Nanobody variants against Complexin-2

The target is Complexin-2 from Oscillospiraceae, possibly a single domain of it.

Target sequence: MEQILDVLYNYIQENRIAYYLNGDPEYCLAGRRMDEAEEWLEANLPPEARARLERLAAARAERDFRYERALFRCGLGLGLELAGSGWLPG

Starting nanobody, numbered sequentially along the chain: QVQLVESGGGLVQPGGSLRLSCAASGFIASLRVFAWFRQAPGKEREGVSWLFTRGGYATYVDSVKDRFTISRHNANNTVYLQMNMLKPEDTAIYYCAAARFPPVGPGPENYKYWGQGTQVTVSS

Backbone model:
């Protein structure tokens, strides 16, 4: 049962998310800004500070993954509820 | 700066196997996707396999599905491509690529970081 939710999550990543992101130039601009900032920090921070930044990035990535996965499940669940009550007055 | 270095290419007979390695260094914790691309002589560079670092989800083009496996070893920051049941049409230069944000498509234009490539030759 949990495996089907992960399959659907991966399907969206491969097949659907690009549709929305291709139409969003702010997403691409934010990505370029992130790349520029990280490159500057890598070149200009002392080694201890670079190591701490890398740890922050890893922790943020893990937290964000869990949040994104939870958000997907909530959105799917809400969508199923709305479909099951589609005859109710608005 | 993110650096990607491929290794493991070579000459192999049809039906054989090779394992390509992509050693990643620099600020790599924020990388969202690793990918393998290949370019055969006279052809455009095409995607082969993608590994999304969140969740470890892997996907493949149909022509290599069930023959190739992409994986990542976090302890040494290395991405692998295990290539089994190799065919002459798999002959190409293989490139490792990476991006810091989810790409908007599978093509090479969506990747900022690239290795220099490693040659794979499958002789008939």
């Amino acid at each position: 049962m949990e495996q089907i939710l992960d399959v659907l999550y991966n399907y969206i990543q491969e097949n659907r998310i690009a549709y929305y992101l291709n139409g969003d130039p702010e997403y691409c601009l934010a990505g370029r800004r992130m790349d520029e900032a990280e490159e500057w920090l890598e070149a200009n921070l002392p080694p201890e500070a670079r190591a701490r930044l890398e740890r922050l990035a890893a922790a943020r990535a893990e937290r964000d993954f869990r949040y994104e996965r939870a958000l997907f499940r909530c959105g799917l669940g809400l969508g199923l509820e709305l479909a099951g009550s589609g005859w109710l007055p608005g | 700066q993110v650096q990607l270095v491929e290794s493991g290419g070579g000459l192999v007979q049809p039906g054989g196997s090779l394992r390509l390695s992509c050693a990643a260094s620099g600020f790599i914790a924020s990388l969202r996707v690793f990918a393998w691309f290949r370019q055969a002589p006279g052809k455009e560079r095409e995607g082969v396999s993608w590994l999304f670092t969140r969740g470890g989800y892997a996907t493949y083009v149909d022509s290599v599905k069930d023959r190739f496996t992409i994986s990542r070893h976090n302890a040494n920051n290395t991405v692998y491509l295990q290539m089994n049941m190799l065919k002459p049409e798999d002959t190409a230069i293989y490139y490792c690529a990476a991006a810091r944000f989810p790409p908007v498509g599978p093509g090479p234009e969506n990747y900022k970081y690239w290795g220099q490539g490693t040659q794979v030759t499958v002789s008939s």

All structures and outcomes here are model predictions, and none comes from an experiment.

1. I28N+R54Q+Y57T+F101L alters all three CDRs of the starting nanobody, our first parent sequence, which has no reliable pose from which to read contacts. Expected affinity stays about the same. The variant finds no clear placement either, so the swaps are dropped.

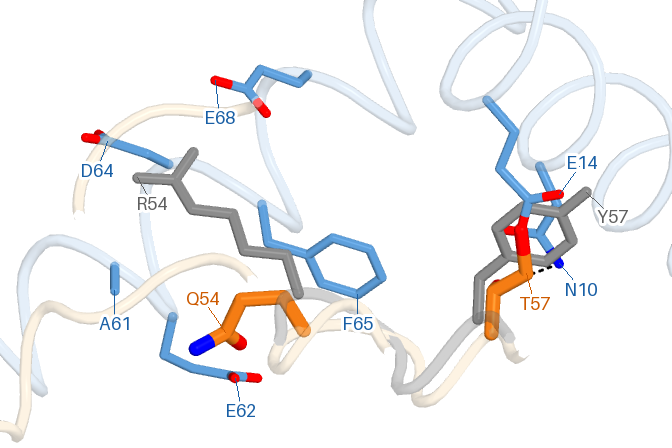
R54Q and Y57T with target N10, E14, E62 and F65; in close-ups, old side chains are gray, new ones orange and target residues blue. In every panel, a dashed line is a polar contact in that particular model; the description keeps to bonds found in a majority of the models.

2. A29E+T59H+Y113R changes one residue per CDR, again with no known contacts. The variant is expected to bind about as well as the parent sequence. Its position remains uncertain, and nothing is kept.

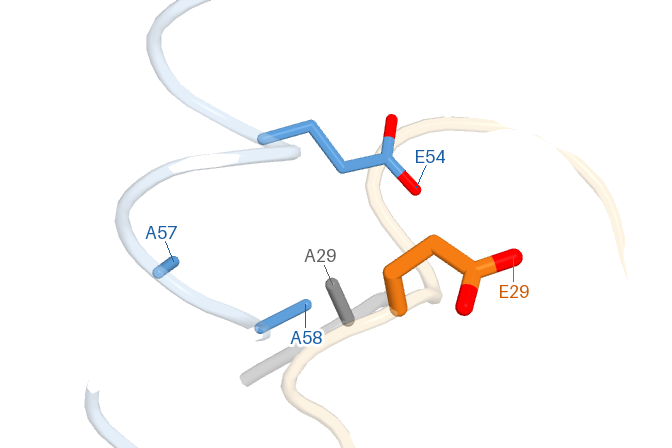
A29E with target E54, A57 and A58.

3. F27M+R32G+R54T+K112D replaces an aromatic residue and three basic ones in the still unplaced nanobody. This is expected to reduce affinity and is discarded. No pose emerges to explain it, though shedding positive charge may be costly against so acidic a target.

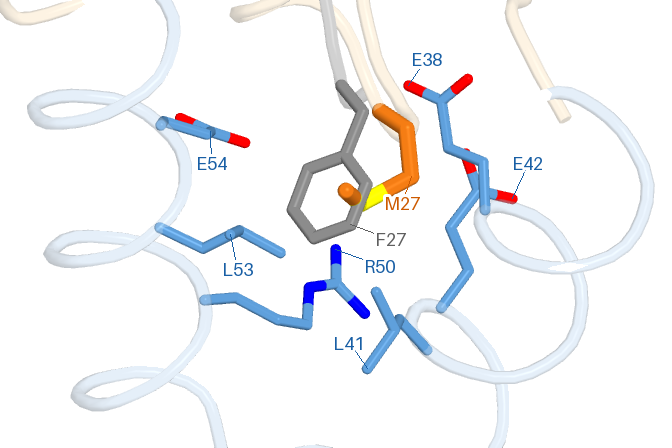
F27M with target E38, E42, L53 and E54.

4. A29K+F101H changes CDR1 and CDR3, where neither old residue has an assignable partner. The variant is expected to be a stronger binder and becomes the parent sequence. A definite pose appears: K29 lies against target E54 and hydrogen-bonds to it through its own backbone, while H101 rests on target G31 and M34 and hydrogen-bonds to target D35. Histidine plausibly suits this spot because it is both flat and polar, but the swaps cannot be credited separately.

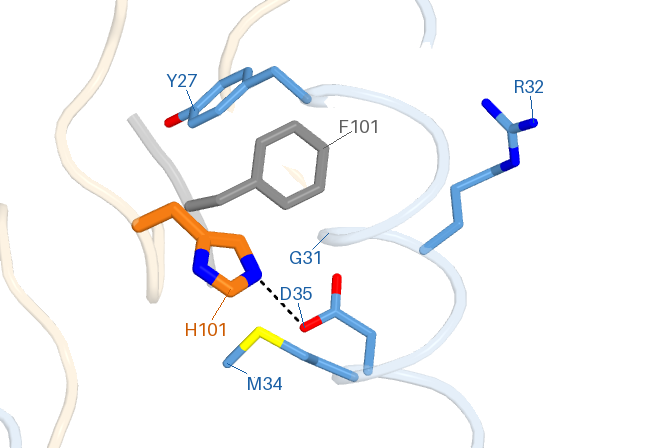
F101H with target G31, M34 and D35.

5. S30G removes a CDR1 side chain that sits against target A57. A weaker binder is expected, so serine stays. The pose becomes uncertain, perhaps because this version of the loop relies on that small contact or tolerates extra flexibility poorly.

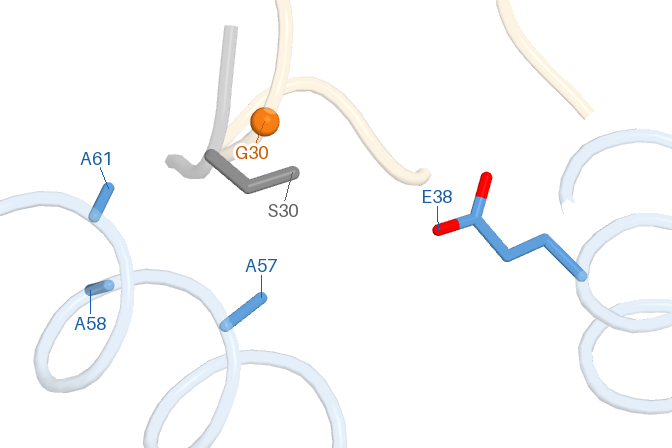
S30G with target A57, A58 and A61.

6. S30I puts a larger, branched side chain in place of the same serine on target A57. The swap is expected to reduce affinity and is rejected. Again there is no dependable pose; isoleucine may be too bulky so close to the target helix.

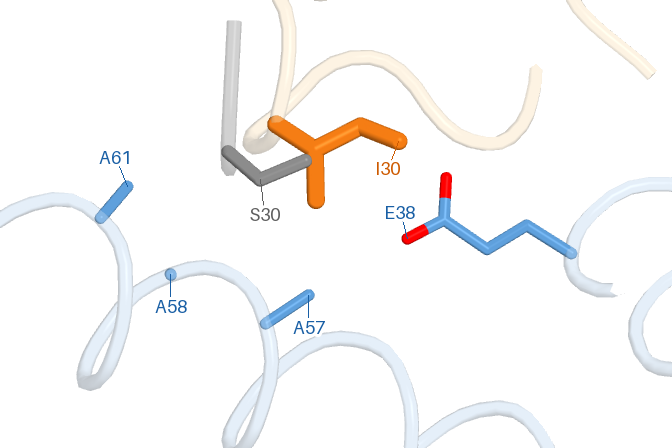
S30I with target A57, A58 and A61.

7. F52L+G55A+Y113H changes peripheral residues: F52 grazes target Q13 and E14, G55 target F65, and Y113 target E39. Affinity is expected to fall, and the parent sequence stands. The variant loses its defined placement, which such faint contacts do not readily explain.

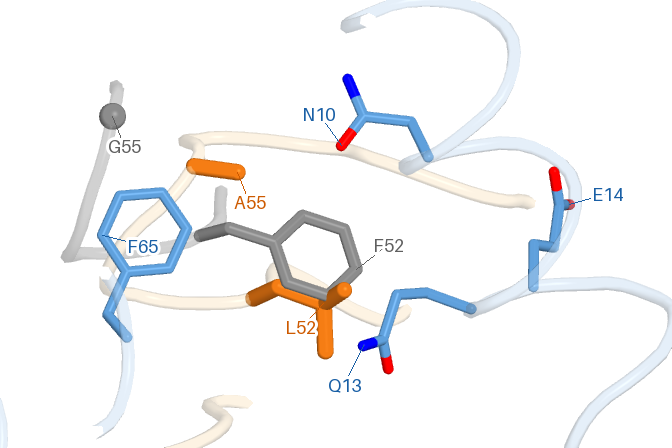
F52L and G55A with target Q13, E14 and F65.

8. In R32K+R100L+Y113N, the outgoing R32 forms a salt bridge with target E68, R100 packs and pairs with target E38, and Y113 brushes target E39. A much weaker binder is expected, and the set is dropped. No reliable pose survives. Leucine cannot pair with a carboxylate and lysine has less reach than arginine, so disrupted salt bridges are a likely cause.

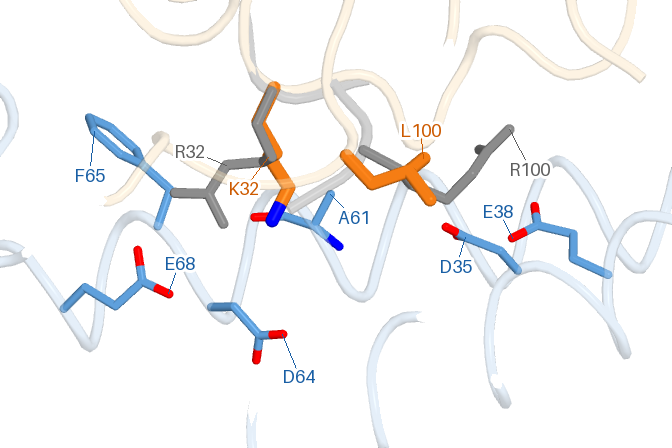
R100L and R32K overlaid on the parent sequence's pose, with target D35, E38 and E68.

9. R32Q+F52Y replaces the arginine paired with target E68 and the phenylalanine skimming target Q13 and E14. Little change in affinity is expected, so neither is adopted here. Q32 only grazes target A61, while the new hydroxyl-bearing Y52 hydrogen-bonds to target E14. Binder R54 switches its salt bridge from target E62 to E68, so gains and losses may cancel.

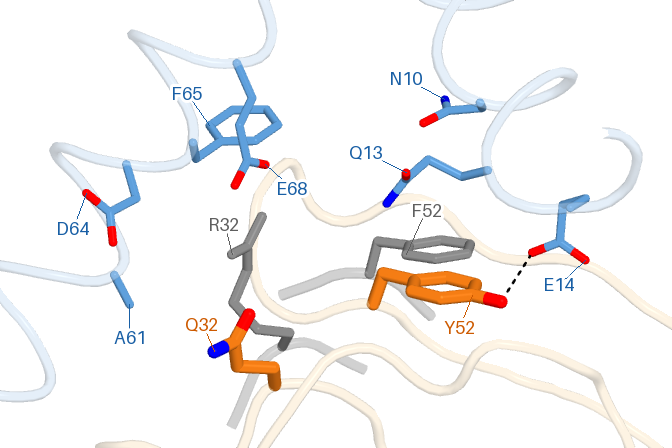
R32Q and F52Y with target Q13, E14, A61 and E68.

10. K29T+Y57H+Y113N acts on K29, which contacts target E54, Y57, which leans on target N10, and Y113, at the edge of target E39. Expected affinity is essentially unchanged, and the parent sequence is retained. H57 keeps the target N10 contact and adds a hydrogen bond to target E14, but T29 merely brushes target A57 and N113 has no lasting partner. The pose shifts, apparently trading CDR1 contacts for CDR2 contacts.

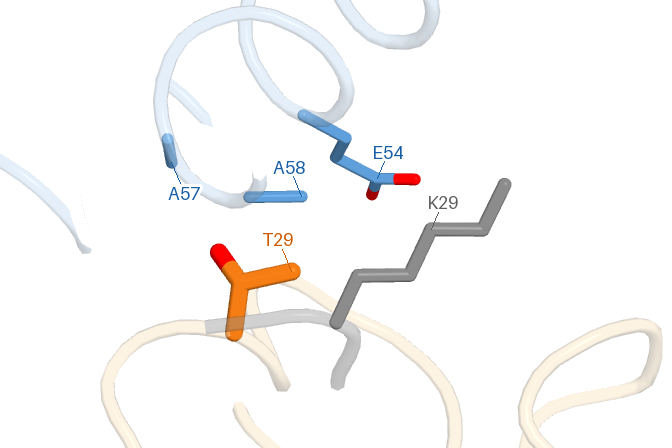
K29T with target E54, A57 and A58.

11. F52Y alone adds a hydroxyl to the ring that skims target Q13 and E14. It is expected to enhance affinity and is carried forward. Y52 now packs properly against target Q13, and a ring with a polar tip probably suits this polar patch. Comparison with variant 9 suggests that R32Q offset the benefit there.

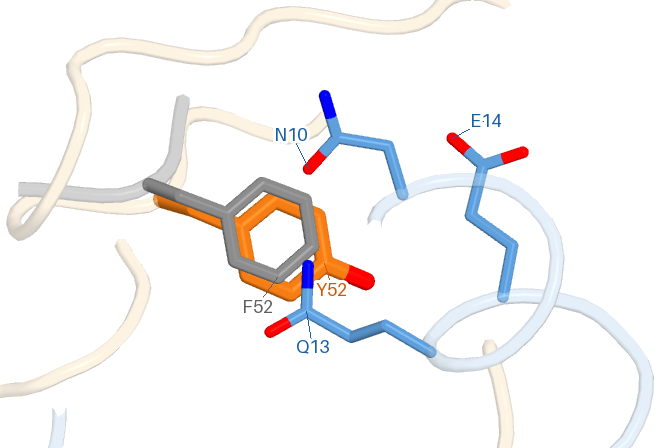
F52Y with target N10, Q13 and E14.

12. F27Y+Y57E+Y113R changes three aromatics. F27 nestles among target E42, R50, L53 and E54; Y57 covers target N10 and E14, hydrogen-bonding to the latter; and Y113 hydrogen-bonds to target E39. The combination is expected to reduce affinity sharply and is rejected. Its pose is unresolved. Repulsion between E57 and target E14 is a plausible cause, though the other swaps may contribute.

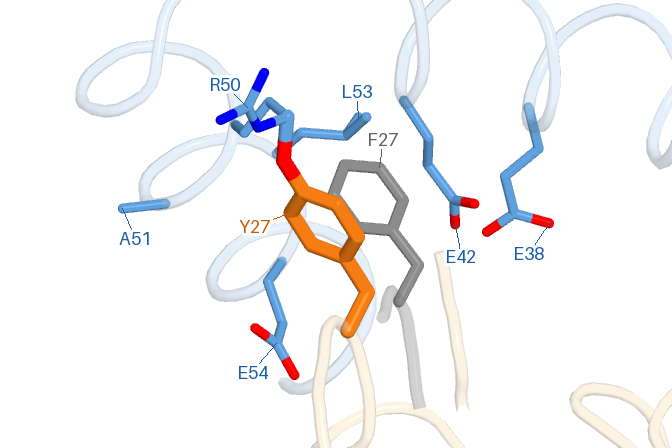
F27Y with target E42, R50, L53 and E54.

13. S30G+Y57H+K112R replaces S30 on target A57, Y57 on target N10 and E14, and K112, which forms salt bridges with target D35 and E39. This variant is expected to be a stronger binder and becomes the parent sequence. H57 packs against and hydrogen-bonds to both target N10 and E14. R112 keeps the bridge to target E39 and lies along target D35, while binder Y113 settles onto target E39. G30 makes only glancing contacts and was unfavorable alone, so the other swaps probably compensate for it.

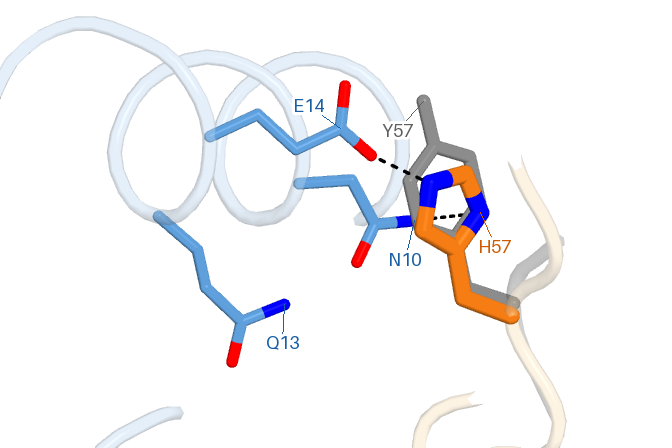
Y57H with target N10, Q13 and E14.

14. P102I replaces a CDR3 proline whose backbone hydrogen-bonds to target Y27. A far weaker binder is expected, so proline stays. I102 retains that bond and reaches target L21, but binder Q1 loses its hydrogen bond to target E39, and R54 loses its bond to target A58 and its packing on E62. In this loop, the swap may disturb how the whole nanobody sits.

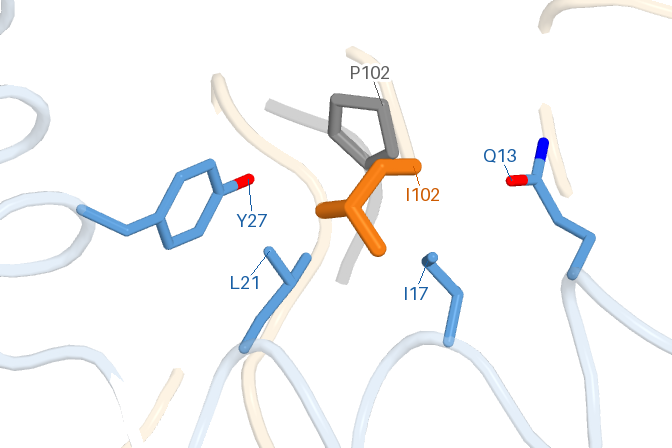
P102I with target I17, L21 and Y27.

15. In R54M+V104G, the old R54 spans target A58, A61, E62 and F65, with a salt bridge to E62, and V104 rests on target L21 and Y27. No real change in affinity is expected, and the pair is left behind. M54 preserves packing on target A61 and F65, while G104 forms a backbone-to-backbone hydrogen bond with target N22. That may offset the lost salt bridge and the loss of CDR1 backbone bonds to target E54.

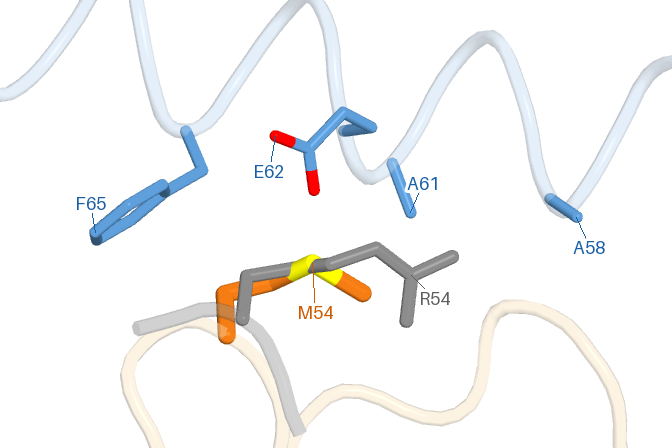
R54M with target A61, E62 and F65.

16. A99S+R100K+P103G reworks CDR3, where A99 and P103 have no steady partners and R100 bridges to target D35 and E38. The set is expected to enhance affinity and is kept. K100 holds on to target E38, S99 stays unengaged, and G103 grazes target Q13, I17, A18 and L21. Binder R32 gains packing on target F65 and P102 on target E68, while Y52 and V104 lose theirs. A more flexible loop may settle better, but the contacts give no clear explanation.

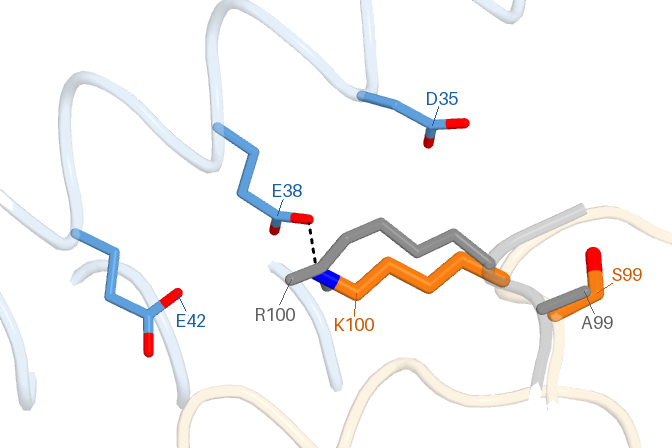
R100K and A99S with target D35, E38 and E42.

17. K29A+G55N+P102I+G107N replaces K29 on target E54, G55 near target F65, P102 on target E68, and G107, which has no steady contact. A stronger binder is expected, and all four swaps are kept. N55 hydrogen-bonds to target N10 and packs on F65, A29 still touches target E54, I102 bonds through its backbone to target Y27, and N107 stays free. The added N55 contacts may help. P102I was very costly alone, so it is either tolerated beside the new G103 or outweighed by its companions.

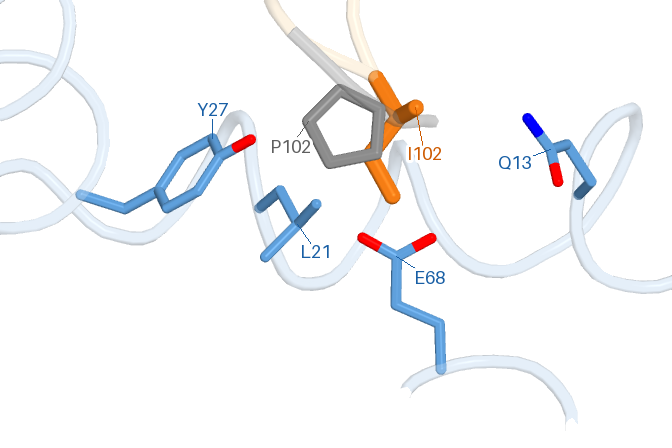
P102I with target L21, Y27 and E68.

Variant 17 is the best overall, with a confidently modelled interface and a predicted affinity far above that of the starting nanobody.

Final sequence: QVQLVESGGGLVQPGGSLRLSCAASGFIAGLRVFAWFRQAPGKEREGVSWLYTRNGHATYVDSVKDRFTISRHNANNTVYLQMNMLKPEDTAIYYCAASKHIGVGPNPENYRYWGQGTQVTVSS

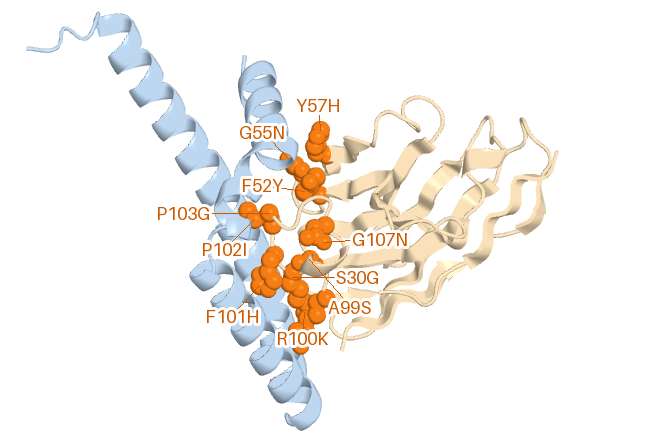
The final complex, with the target pale blue, the binder pale orange and side chains that differ from the start as orange spheres.

The predictions favor a binder that meets this acidic, helical surface with positive charges and hydrogen-bonding rings. Basic side chains at binder positions 32, 100 and 112 pair with target E68, E38 and E39. R54 pairs with target E62, although its packing on target A61 and F65 can also be supplied by methionine. H101 fits against target G31, M34 and D35. At target N10, Q13 and E14, the favored residues are the polar Y52, N55, H57 and T59, with tyrosine at 52 the only gain shown by a lone swap. Binder F27 supplies hydrophobic packing around target L53 and A57.

The predictions argue against stripping out the basic residues, placing an acid at binder position 57, or adding bulk at 30, though the first two lessons rest on combined swaps. S30G and P102I are unfavorable alone and appear in improved variants only alongside other changes, so neither should be treated as a general gain.